# Changing a binder for a WD-like domain-containing protein, one round at a time

Target, a WD-like domain-containing protein from Colletotrichum: MQLNSLTLALAAGFATNVQGAAVLAPRNETEPVLIYSRVVEAGTLDYWGFTSEPSNTFDWDAAWKNQASWPPVASPVGSEANAQCGSNNVFCSDTNGAPTDLCKRLVNTLLNNRGVIVPSNVNGISLTSDRSICWIGWRDTIINMPQGNLIDAAAATIGKCGSADAVSGWAENVNLNNICSRQCLSDRLGCW

Starting binder, the first parent: MSNVEFTQEWFEEMKRLFQEEYPGDYTAEDFLAFLNREEGFTLEDLYALDGEDFAEIIAFAARR

Backbone model:
């Protein structure tokens, strides 16, 4: 009997969060996949998700060249919206701190490129410089998200949680293209 | 290097002067370029701010 690699990976990814104390609850079953990489002035900007599809058909050069207008055209009512969506409730973490300066550079990079529309298989953006990394992640799948949607919660997390050296935190009730999501800022992927 | 001291009085005055020059649409780059032109405020100054002050400038610059 022979299992193909895809079947094995899916089975392994599903079978975890049942055992033991809360420490097993954050066990991630899927390693992130680099979807697109771009050198920018502040370093290397990377886009991450958990599957490479549909990135094989997405035109990243066009997305950067032909950025959407800001502010984005208002969408019809998002089915995930609620009264608290957009409140950006920030919580700080003592672990997984990213360099605060690098996170500010990531936010400024997004600010200057607000109209880049990211495909729905992306769940994180990182900036790497000098072997350090700052990561913005979001939990939910967002279709056609302008990356400028990430700015307000990221800046608020830096404002509430940033020390001179490091920042780690997350925001609840972030409005990402009319989907209410958790958004994380730290030195790693993961915004479960 | 700039010696701009971030204070609420300074920030409110900069926003006021900027909105007089840009009463309609503007970009984030417009505001940061304005701060550079008027005060010598650089990206290095922006990144050196306390997180709270950084967040305030970004919130205004992103607000359009």
């Amino acid at each position: 009997m022979q299992l193909n690699s895809l079947t094995l990976a899916l089975a392994a990814g599903f079978a975890t969060n049942v055992q033991g104390a809360a420490v097993l609850a954050p066990r991630n079953e899927t390693e992130p996949v680099l979807i697109y990489s771009r050198v920018v002035e502040a370093g290397t900007l990377d886009y991450w998700g958990f599957t490479s599809e549909p990135s094989n058909t997405f035109d990243w050069d066009a997305a950067w060249k032909n950025q959407a207008s800001w502010p984005p055209v208002a969408s019809p009512v998002g089915s995930e919206a609620n009264a608290q969506c957009g409140s950006n409730n920030v919580f700080c973490s003592d672990t997984n701190g990213a360099p605060t300066d690098l996170c500010k550079r990531l936010v400024n990079t997004l600010l200057n490129n607000r109209g880049v529309i990211v495909p729905s298989n992306v769940n994180g953006i990182s900036l790497t410089s000098d072997r350090s990394i700052c990561w913005i992640g979001w939990r939910d799948t967002i279709i056609n998200m302008p990356q400028g949607n990430l700015i307000d919660a990221a800046a608020a997390t830096i404002g509430k949680c940033g020390s001179a050296d490091a920042v780690s935190g997350w925001a609840e009730n972030v409005n990402l293209n009319n989907i209410c999501s958790r958004q994380c800022l730290s030195d790693r992927l993961g915004c479960w | 290097m700039s010696n701009v001291e971030f204070t609420q009085e300074w920030f409110e005055e900069m926003k006021r002067l900027f909105q007089e020059e840009y009463p309609g649409d503007y970009t984030a780059e417009d505001f940061l370029a304005f701060l550079n032109r008027e005060e010598g405020f650089t990206l290095e100054d922006l990144y050196a701010l306390d997180g709270e002050d950084f967040a305030e400038i970004i919130a205004f610059a992103a607000r359009r």

Every structure and every statement about binding below is calculated, and none of it has been measured in an experiment.

## Round 1: p.Tyr47Lys

Problem: Tyr47 sits on the binder's third helix. Its side chain lies against target residues Lys104, Arg105 and Asn108 and hydrogen-bonds to Asn108, while its backbone hydrogen-bonds to Lys104. What happens when a lysine takes its place?

Solution: The swap is predicted to destabilize the complex severely, so the parent stays. The model gives no reliable placement for Lys47, so its new contacts are unknown. A likely reason is that lysine loses the aromatic ring and brings a positive charge towards Lys104 and Arg105.

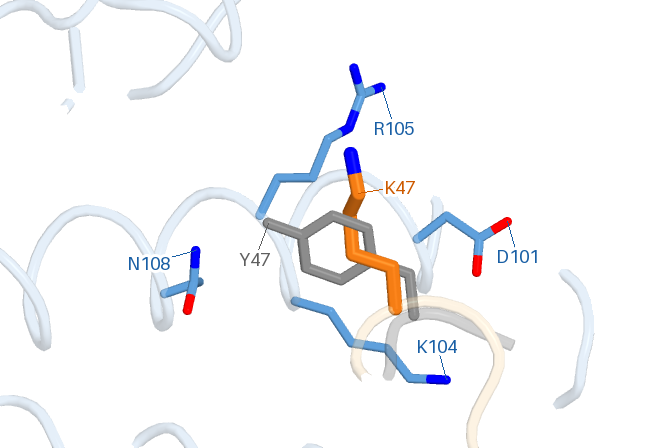
Close-up of p.Tyr47Lys, with the old side chain in gray, the new one in orange and target residues Asp101, Lys104, Arg105 and Asn108 in blue. In every panel, a dashed line is a polar contact in that particular model; the text goes by what most predictions agree on, which may be fewer bonds.

## Round 2: p.Ala48Phe with p.Leu49Met

Problem: Ala48, at the third helix, only grazes the target's Lys104. Leu49, in the loop that follows, hydrogen-bonds to Lys104 through its backbone. Can larger Phe48 and flexible Met49 improve this edge?

Solution: Predicted affinity falls, and the pair is dropped. Phe48 still only grazes Lys104, and Met49 keeps the backbone hydrogen bond. The contacts hardly change, so they do not explain the loss, nor do they show which swap causes it.

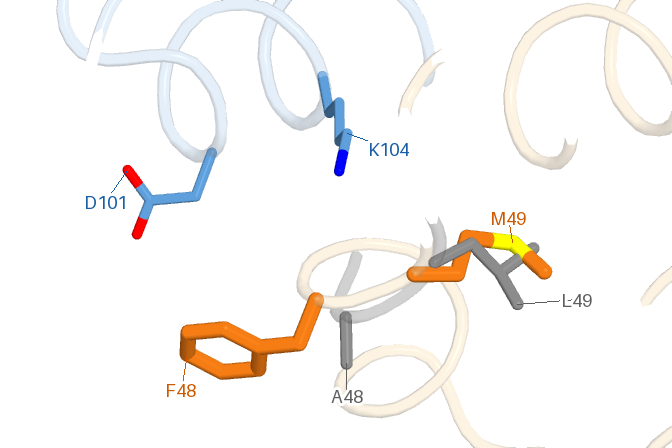
Close-up of p.Ala48Phe and p.Leu49Met beside target residues Asp101 and Lys104.

## Round 3: p.Leu32Ile with p.Tyr47Arg

Problem: Leu32, on the second helix, lightly touches the target's Asn108 and Leu111. Tyr47 still has its contacts with Lys104, Arg105 and Asn108. What if Leu32 becomes isoleucine, a close relative, while Tyr47 becomes arginine?

Solution: The calculation strongly disfavors the pair, and the parent is unchanged. Neither new side chain is placed reliably. Arg47, like lysine there, would lack the tyrosine ring and add positive charge near Lys104 and Arg105, which may account for much of the loss, although Ile32 could contribute.

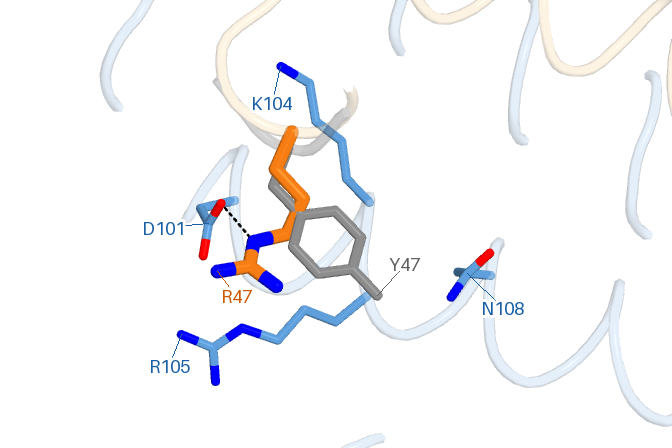
Close-up of p.Tyr47Arg with target residues Asp101, Lys104, Arg105 and Asn108.

## Round 4: p.Gly51Asp with p.Ala62Leu

Problem: Gly51, at the fourth helix, brushes the target's Ile158 and Gly159. Ala62, in the C-terminal loop, offers Arg114 a backbone hydrogen bond. Do an acid at 51 and a larger greasy residue at 62 help?

Solution: Predicted affinity is essentially level, so the pair is not carried forward. Asp51 forms a salt bridge with Lys104 and rests on Ile158 and Gly162. Leu62 covers Trp70, Leu111 and Ile151, and its backbone bonds to Trp70 instead of Arg114. Elsewhere, the binder's Glu29 gains a salt bridge with Arg114, but Glu52 loses its packing on Gly159. Perhaps gains and losses cancel; the contacts alone cannot settle it.

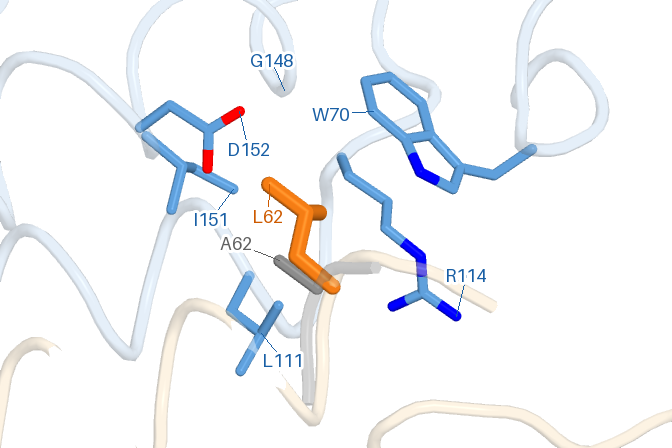
Close-up of p.Ala62Leu among target residues Trp70, Leu111, Arg114, Gly148, Ile151 and Asp152.

## Round 5: p.Tyr47Glu with p.Leu49Glu

Problem: The target's Lys104 and Arg105 are both positive, which seems to invite acids. Tyr47 packs on both, and Leu49 bonds to Lys104 through its backbone. Do two glutamates do better?

Solution: No: the pair is predicted to destabilize the complex by a wide margin, and the parent remains. Glu47 does make a salt bridge with Arg105 and keeps the hydrogen bond to Asn108, but it no longer packs on Lys104 or Asn108. Glu49 keeps only its backbone bond. Ile58 also loses its packing on Val107, and Ala62 its bond to Arg114. One inference is that the new charge pairing does not repay the lost aromatic surface.

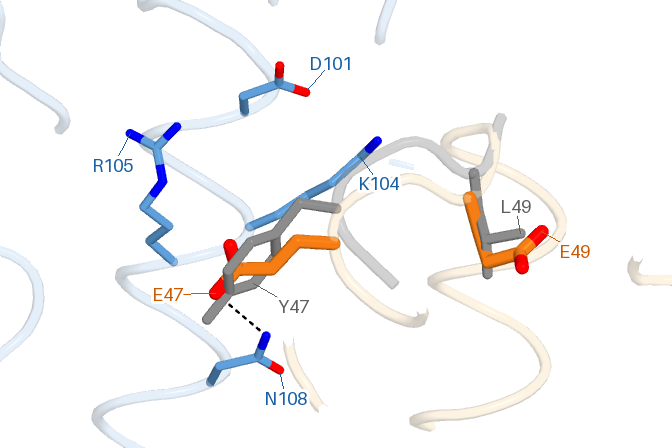
Close-up of p.Tyr47Glu and p.Leu49Glu with target residues Asp101, Lys104, Arg105 and Asn108.

## Round 6: p.Leu43Phe with p.Ala62Val

Problem: Leu43, on the third helix, barely meets the target's Asn108. Ala62 contributes its backbone bond to Arg114. Does more hydrophobic bulk at both places pay?

Solution: Predicted affinity drops sharply, and the parent is kept. Phe43 still barely meets Asn108. Val62 gains packing on Trp70, Leu111, Arg114 and Ile151, and its backbone bond moves to Trp70. More contact at 62 thus comes with a much poorer prediction. The contacts do not say why, and the two swaps cannot be separated.

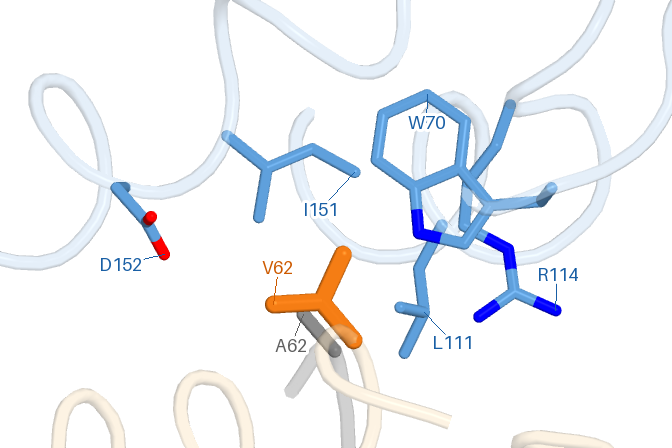
Close-up of p.Ala62Val with target residues Trp70, Leu111, Arg114, Ile151 and Asp152.

## Round 7: p.Leu32Phe

Problem: Leu32 makes only light contact with the target's Asn108 and Leu111. What does an aromatic ring do here, with nothing else altered?

Solution: The swap is predicted to stabilize the complex, and the design with Phe32 becomes the new parent. The listed contacts do not grow: Phe32 lightly touches Leu111 alone, and Glu52 loses its packing on Gly159. Perhaps the larger hydrophobic ring suits the surroundings of Leu111, but the contacts do not demonstrate it.

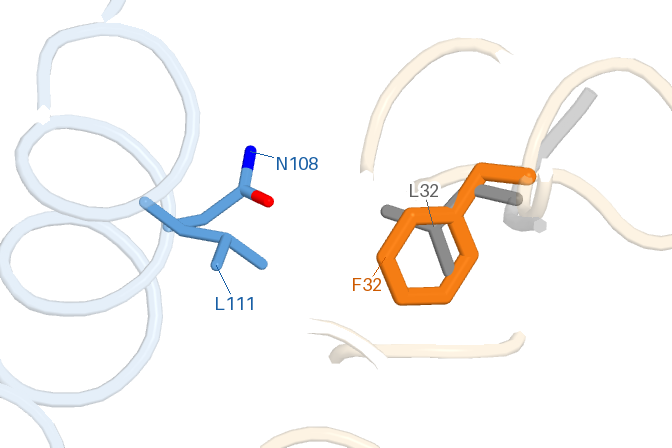
Close-up of p.Leu32Phe with target residues Asn108 and Leu111.

## Round 8: p.Phe32Ile with p.Phe54Tyr

Problem: Phe32 now lightly touches Leu111. Phe54, on the fourth helix, packs against the target's Lys104, Val107 and Ile158. Can isoleucine replace the first, and tyrosine the second?

Solution: The calculation disfavors this pair heavily, so both phenylalanines stay. Neither replacement has a dependable position in the model. Tyrosine's added hydroxyl may sit poorly near greasy Val107 and Ile158, but the loss of Phe32 could matter too.

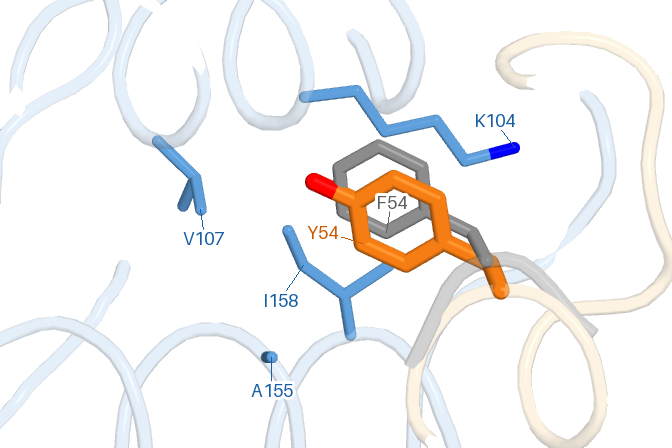
Close-up of p.Phe54Tyr with target residues Lys104, Val107, Ala155 and Ile158.

## Round 9: p.Glu52Asp with p.Ala61Lys

Problem: Glu52 and Ala61 both lie on the fourth helix, where the first grazes the target's Gly159 and the second Arg114. Does a shorter acid at 52, together with a lysine at 61, strengthen the edge?

Solution: Predicted affinity is much lower, and the parent holds. Asp52 grazes Gly159 as before, while Lys61 gains a salt bridge with Asp152. That attraction evidently does not rescue the pair. Lysine's size or its charge near Arg114 may be costly, though the shared result leaves this open.

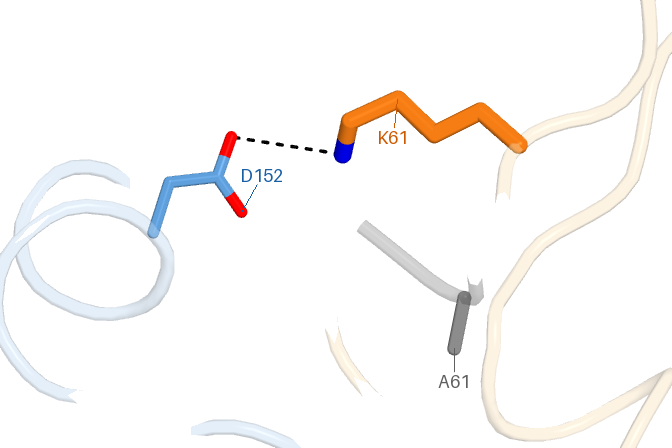
Close-up of p.Ala61Lys near target residue Asp152, with the old binder laid onto the new pose.

## Round 10: p.Leu49Glu with p.Ala62Glu

Problem: Leu49 and Ala62 both serve the parent through backbone hydrogen bonds, to Lys104 and Arg114 respectively. What do two acidic side chains add?

Solution: The double swap is predicted to destabilize the complex greatly, and it is set aside. Both backbone bonds survive. Glu62 packs on Leu111 and Ile151 but lies close to Asp152, another acid, while the binder's Arg63 gains a salt bridge with that same aspartate. Repulsion between Glu62 and Asp152 is a plausible cost, with the share due to Glu49 unknown.

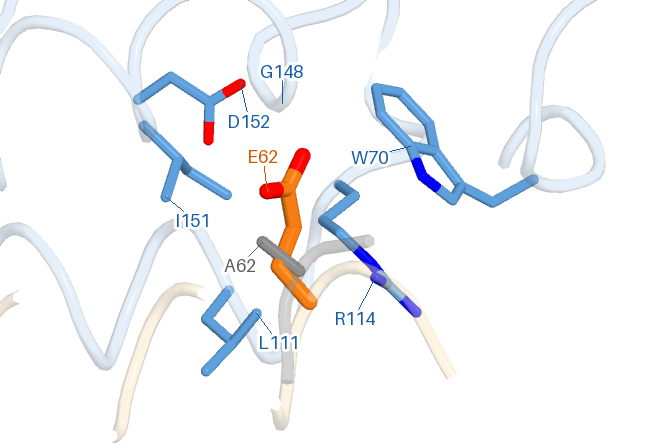
Close-up of p.Ala62Glu with target residues Trp70, Leu111, Arg114, Gly148, Ile151 and Asp152.

## Round 11: p.Ala28Ile with p.Gly51Leu

Problem: Ala28, on the second helix, packs on the target's Leu111, and Gly51 brushes Ile158 and Gly159. Is there room for larger hydrophobic residues at both?

Solution: Predicted affinity falls steeply, leaving the parent in place. Neither Ile28 nor Leu51 is positioned with confidence. Crowding is a reasonable guess, since both swaps add bulk where small residues sit close to the target, but neither is tested alone.

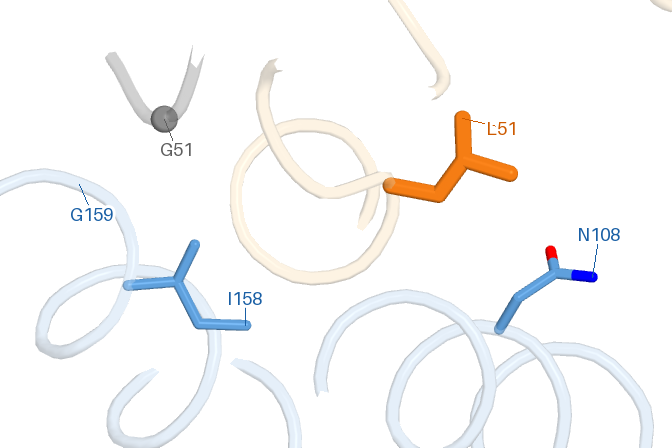
Close-up of p.Gly51Leu with target residues Asn108, Ile158 and Gly159, the variant laid onto the earlier design's pose.

## Round 12: p.Arg64His

Problem: Arg64 is the binder's last residue, and its backbone hydrogen-bonds to the target's Trp70 and Arg114. Does the chain end need arginine?

Solution: The calculation sees practically no difference, and the parent keeps Arg64. His64 only grazes Trp70 and Arg114, without the backbone bonds. The likely inference is that these terminal contacts count for little in the prediction.

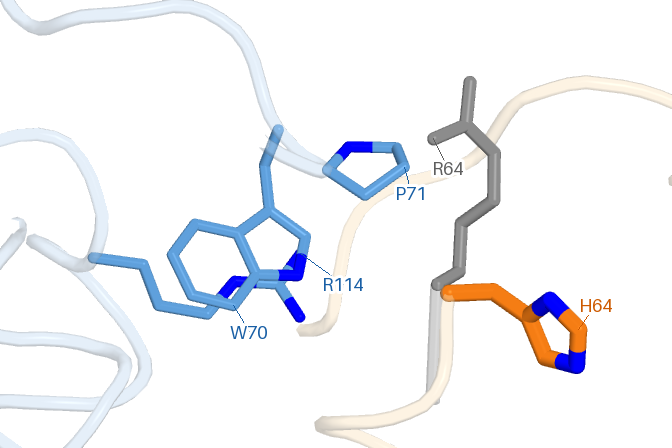
Close-up of p.Arg64His with target residues Trp70, Pro71 and Arg114.

## Round 13: p.Leu46His with p.Phe54Glu

Problem: Leu46, on the third helix, skims the target's Asn108, while Phe54 packs on Lys104, Val107 and Ile158. Can polar histidine and charged glutamate stand in?

Solution: The pair is strongly disfavored by the calculation, and the parent stands. Neither new side chain has a trustworthy placement. Glutamate might attract Lys104, but it gives up the greasy ring facing Val107 and Ile158, a probable cost. His46 may add to it.

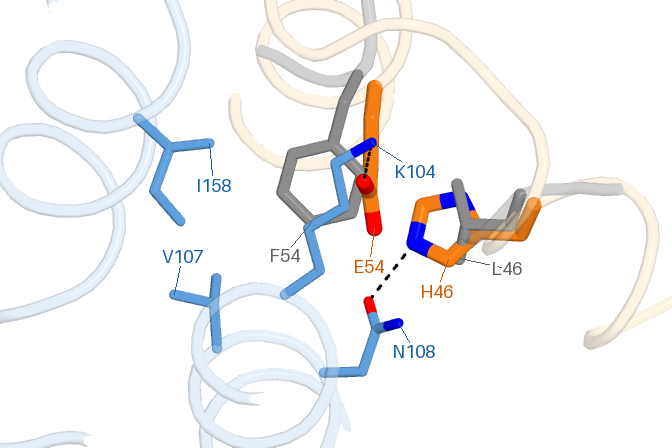
Close-up of p.Leu46His and p.Phe54Glu with target residues Lys104, Val107, Asn108 and Ile158.

## Round 14: p.Ala61Phe

Problem: Ala61 barely touches the target's Arg114, and Leu111 is nearby. Does a phenylalanine, swapped in alone, make use of that greasy neighbor?

Solution: It reaches Leu111 and gains a backbone hydrogen bond to Arg114, yet predicted affinity is far lower and the parent is retained. Bulk at 61 may force a poorer overall fit, an inference the listed contacts cannot confirm.

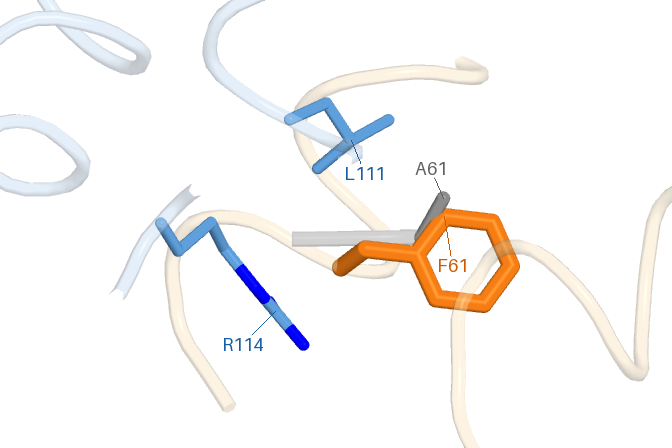
Close-up of p.Ala61Phe with target residues Leu111 and Arg114.

## Round 15: p.Leu43Glu with p.Ala62Arg

Problem: Leu43 barely meets the target's Asn108, and Ala62 bonds to Arg114 through its backbone. How does the parent respond to an acid at 43 and a long basic residue at 62?

Solution: Predicted affinity rises, and this pair joins Phe32 in a new parent. Arg62 packs on Trp70, Leu111, Ile151 and Asp152 and forms a salt bridge with Asp152. Glu43 hydrogen-bonds to Asn108 despite lying near the target's acidic Glu41, and the binder's Glu44 gains a salt bridge with Arg105. Opposite charges at 62 and 152 probably help, but the swaps are not tested separately.

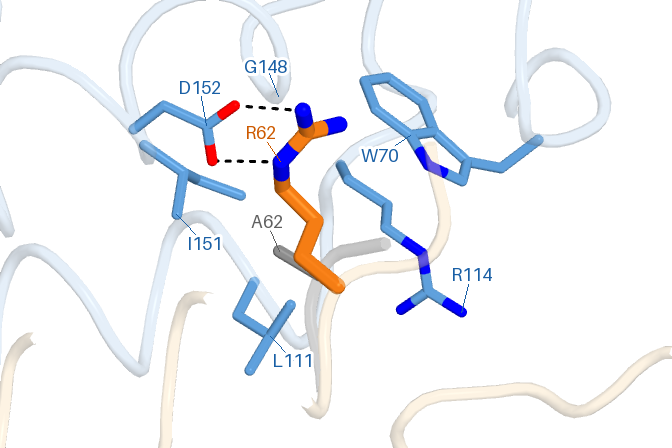
Close-up of p.Ala62Arg with target residues Trp70, Leu111, Arg114, Gly148, Ile151 and Asp152.

## What this target wants from a binder

The best design overall carries p.Leu32Phe, p.Leu43Glu and p.Ala62Arg, and its predicted affinity is far higher than the starting binder's: MSNVEFTQEWFEEMKRLFQEEYPGDYTAEDFFAFLNREEGFTEEDLYALDGEDFAEIIAFARRR

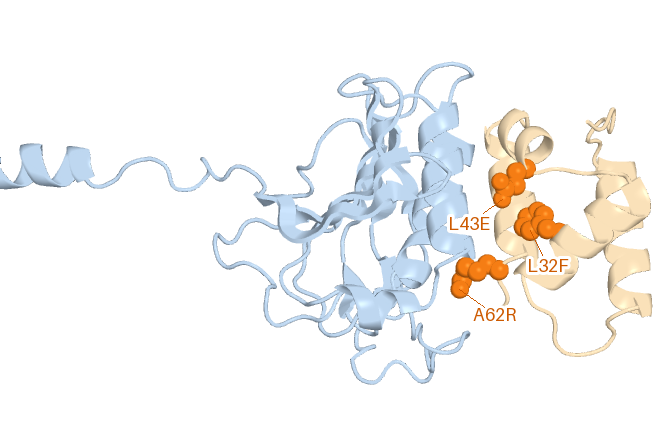
The whole final complex, with the target in pale blue, the binder in pale orange and the side chains that differ from the start as orange spheres.

The predictions favor an aromatic core. Tyr47 packs on Lys104, Arg105 and Asn108, and every round that replaces it, with lysine, arginine or glutamate, fares far worse; only lysine is tested alone. Phe54 covers Lys104, Val107 and Ile158, and both rounds that change it lose heavily, each alongside a second swap. At 32, phenylalanine is better than leucine on its own evidence, while isoleucine appears only in losing pairs.

Position 62 faces Trp70, Leu111, Ile151 and acidic Asp152. A long, positive side chain appears to suit it: arginine is in a winning pair, leucine in a neutral one, and valine and glutamate in losing ones. Glutamate at 43 shares arginine's win, so its own worth is unproven.

Small residues look safest at 61, where phenylalanine alone fails badly and lysine fails in a pair. Bulk at 28 and 51 is also suspect, though tested only together. The broader lesson is that a new salt bridge or added packing does not guarantee a better prediction; it has to come without spoiling the fit around it.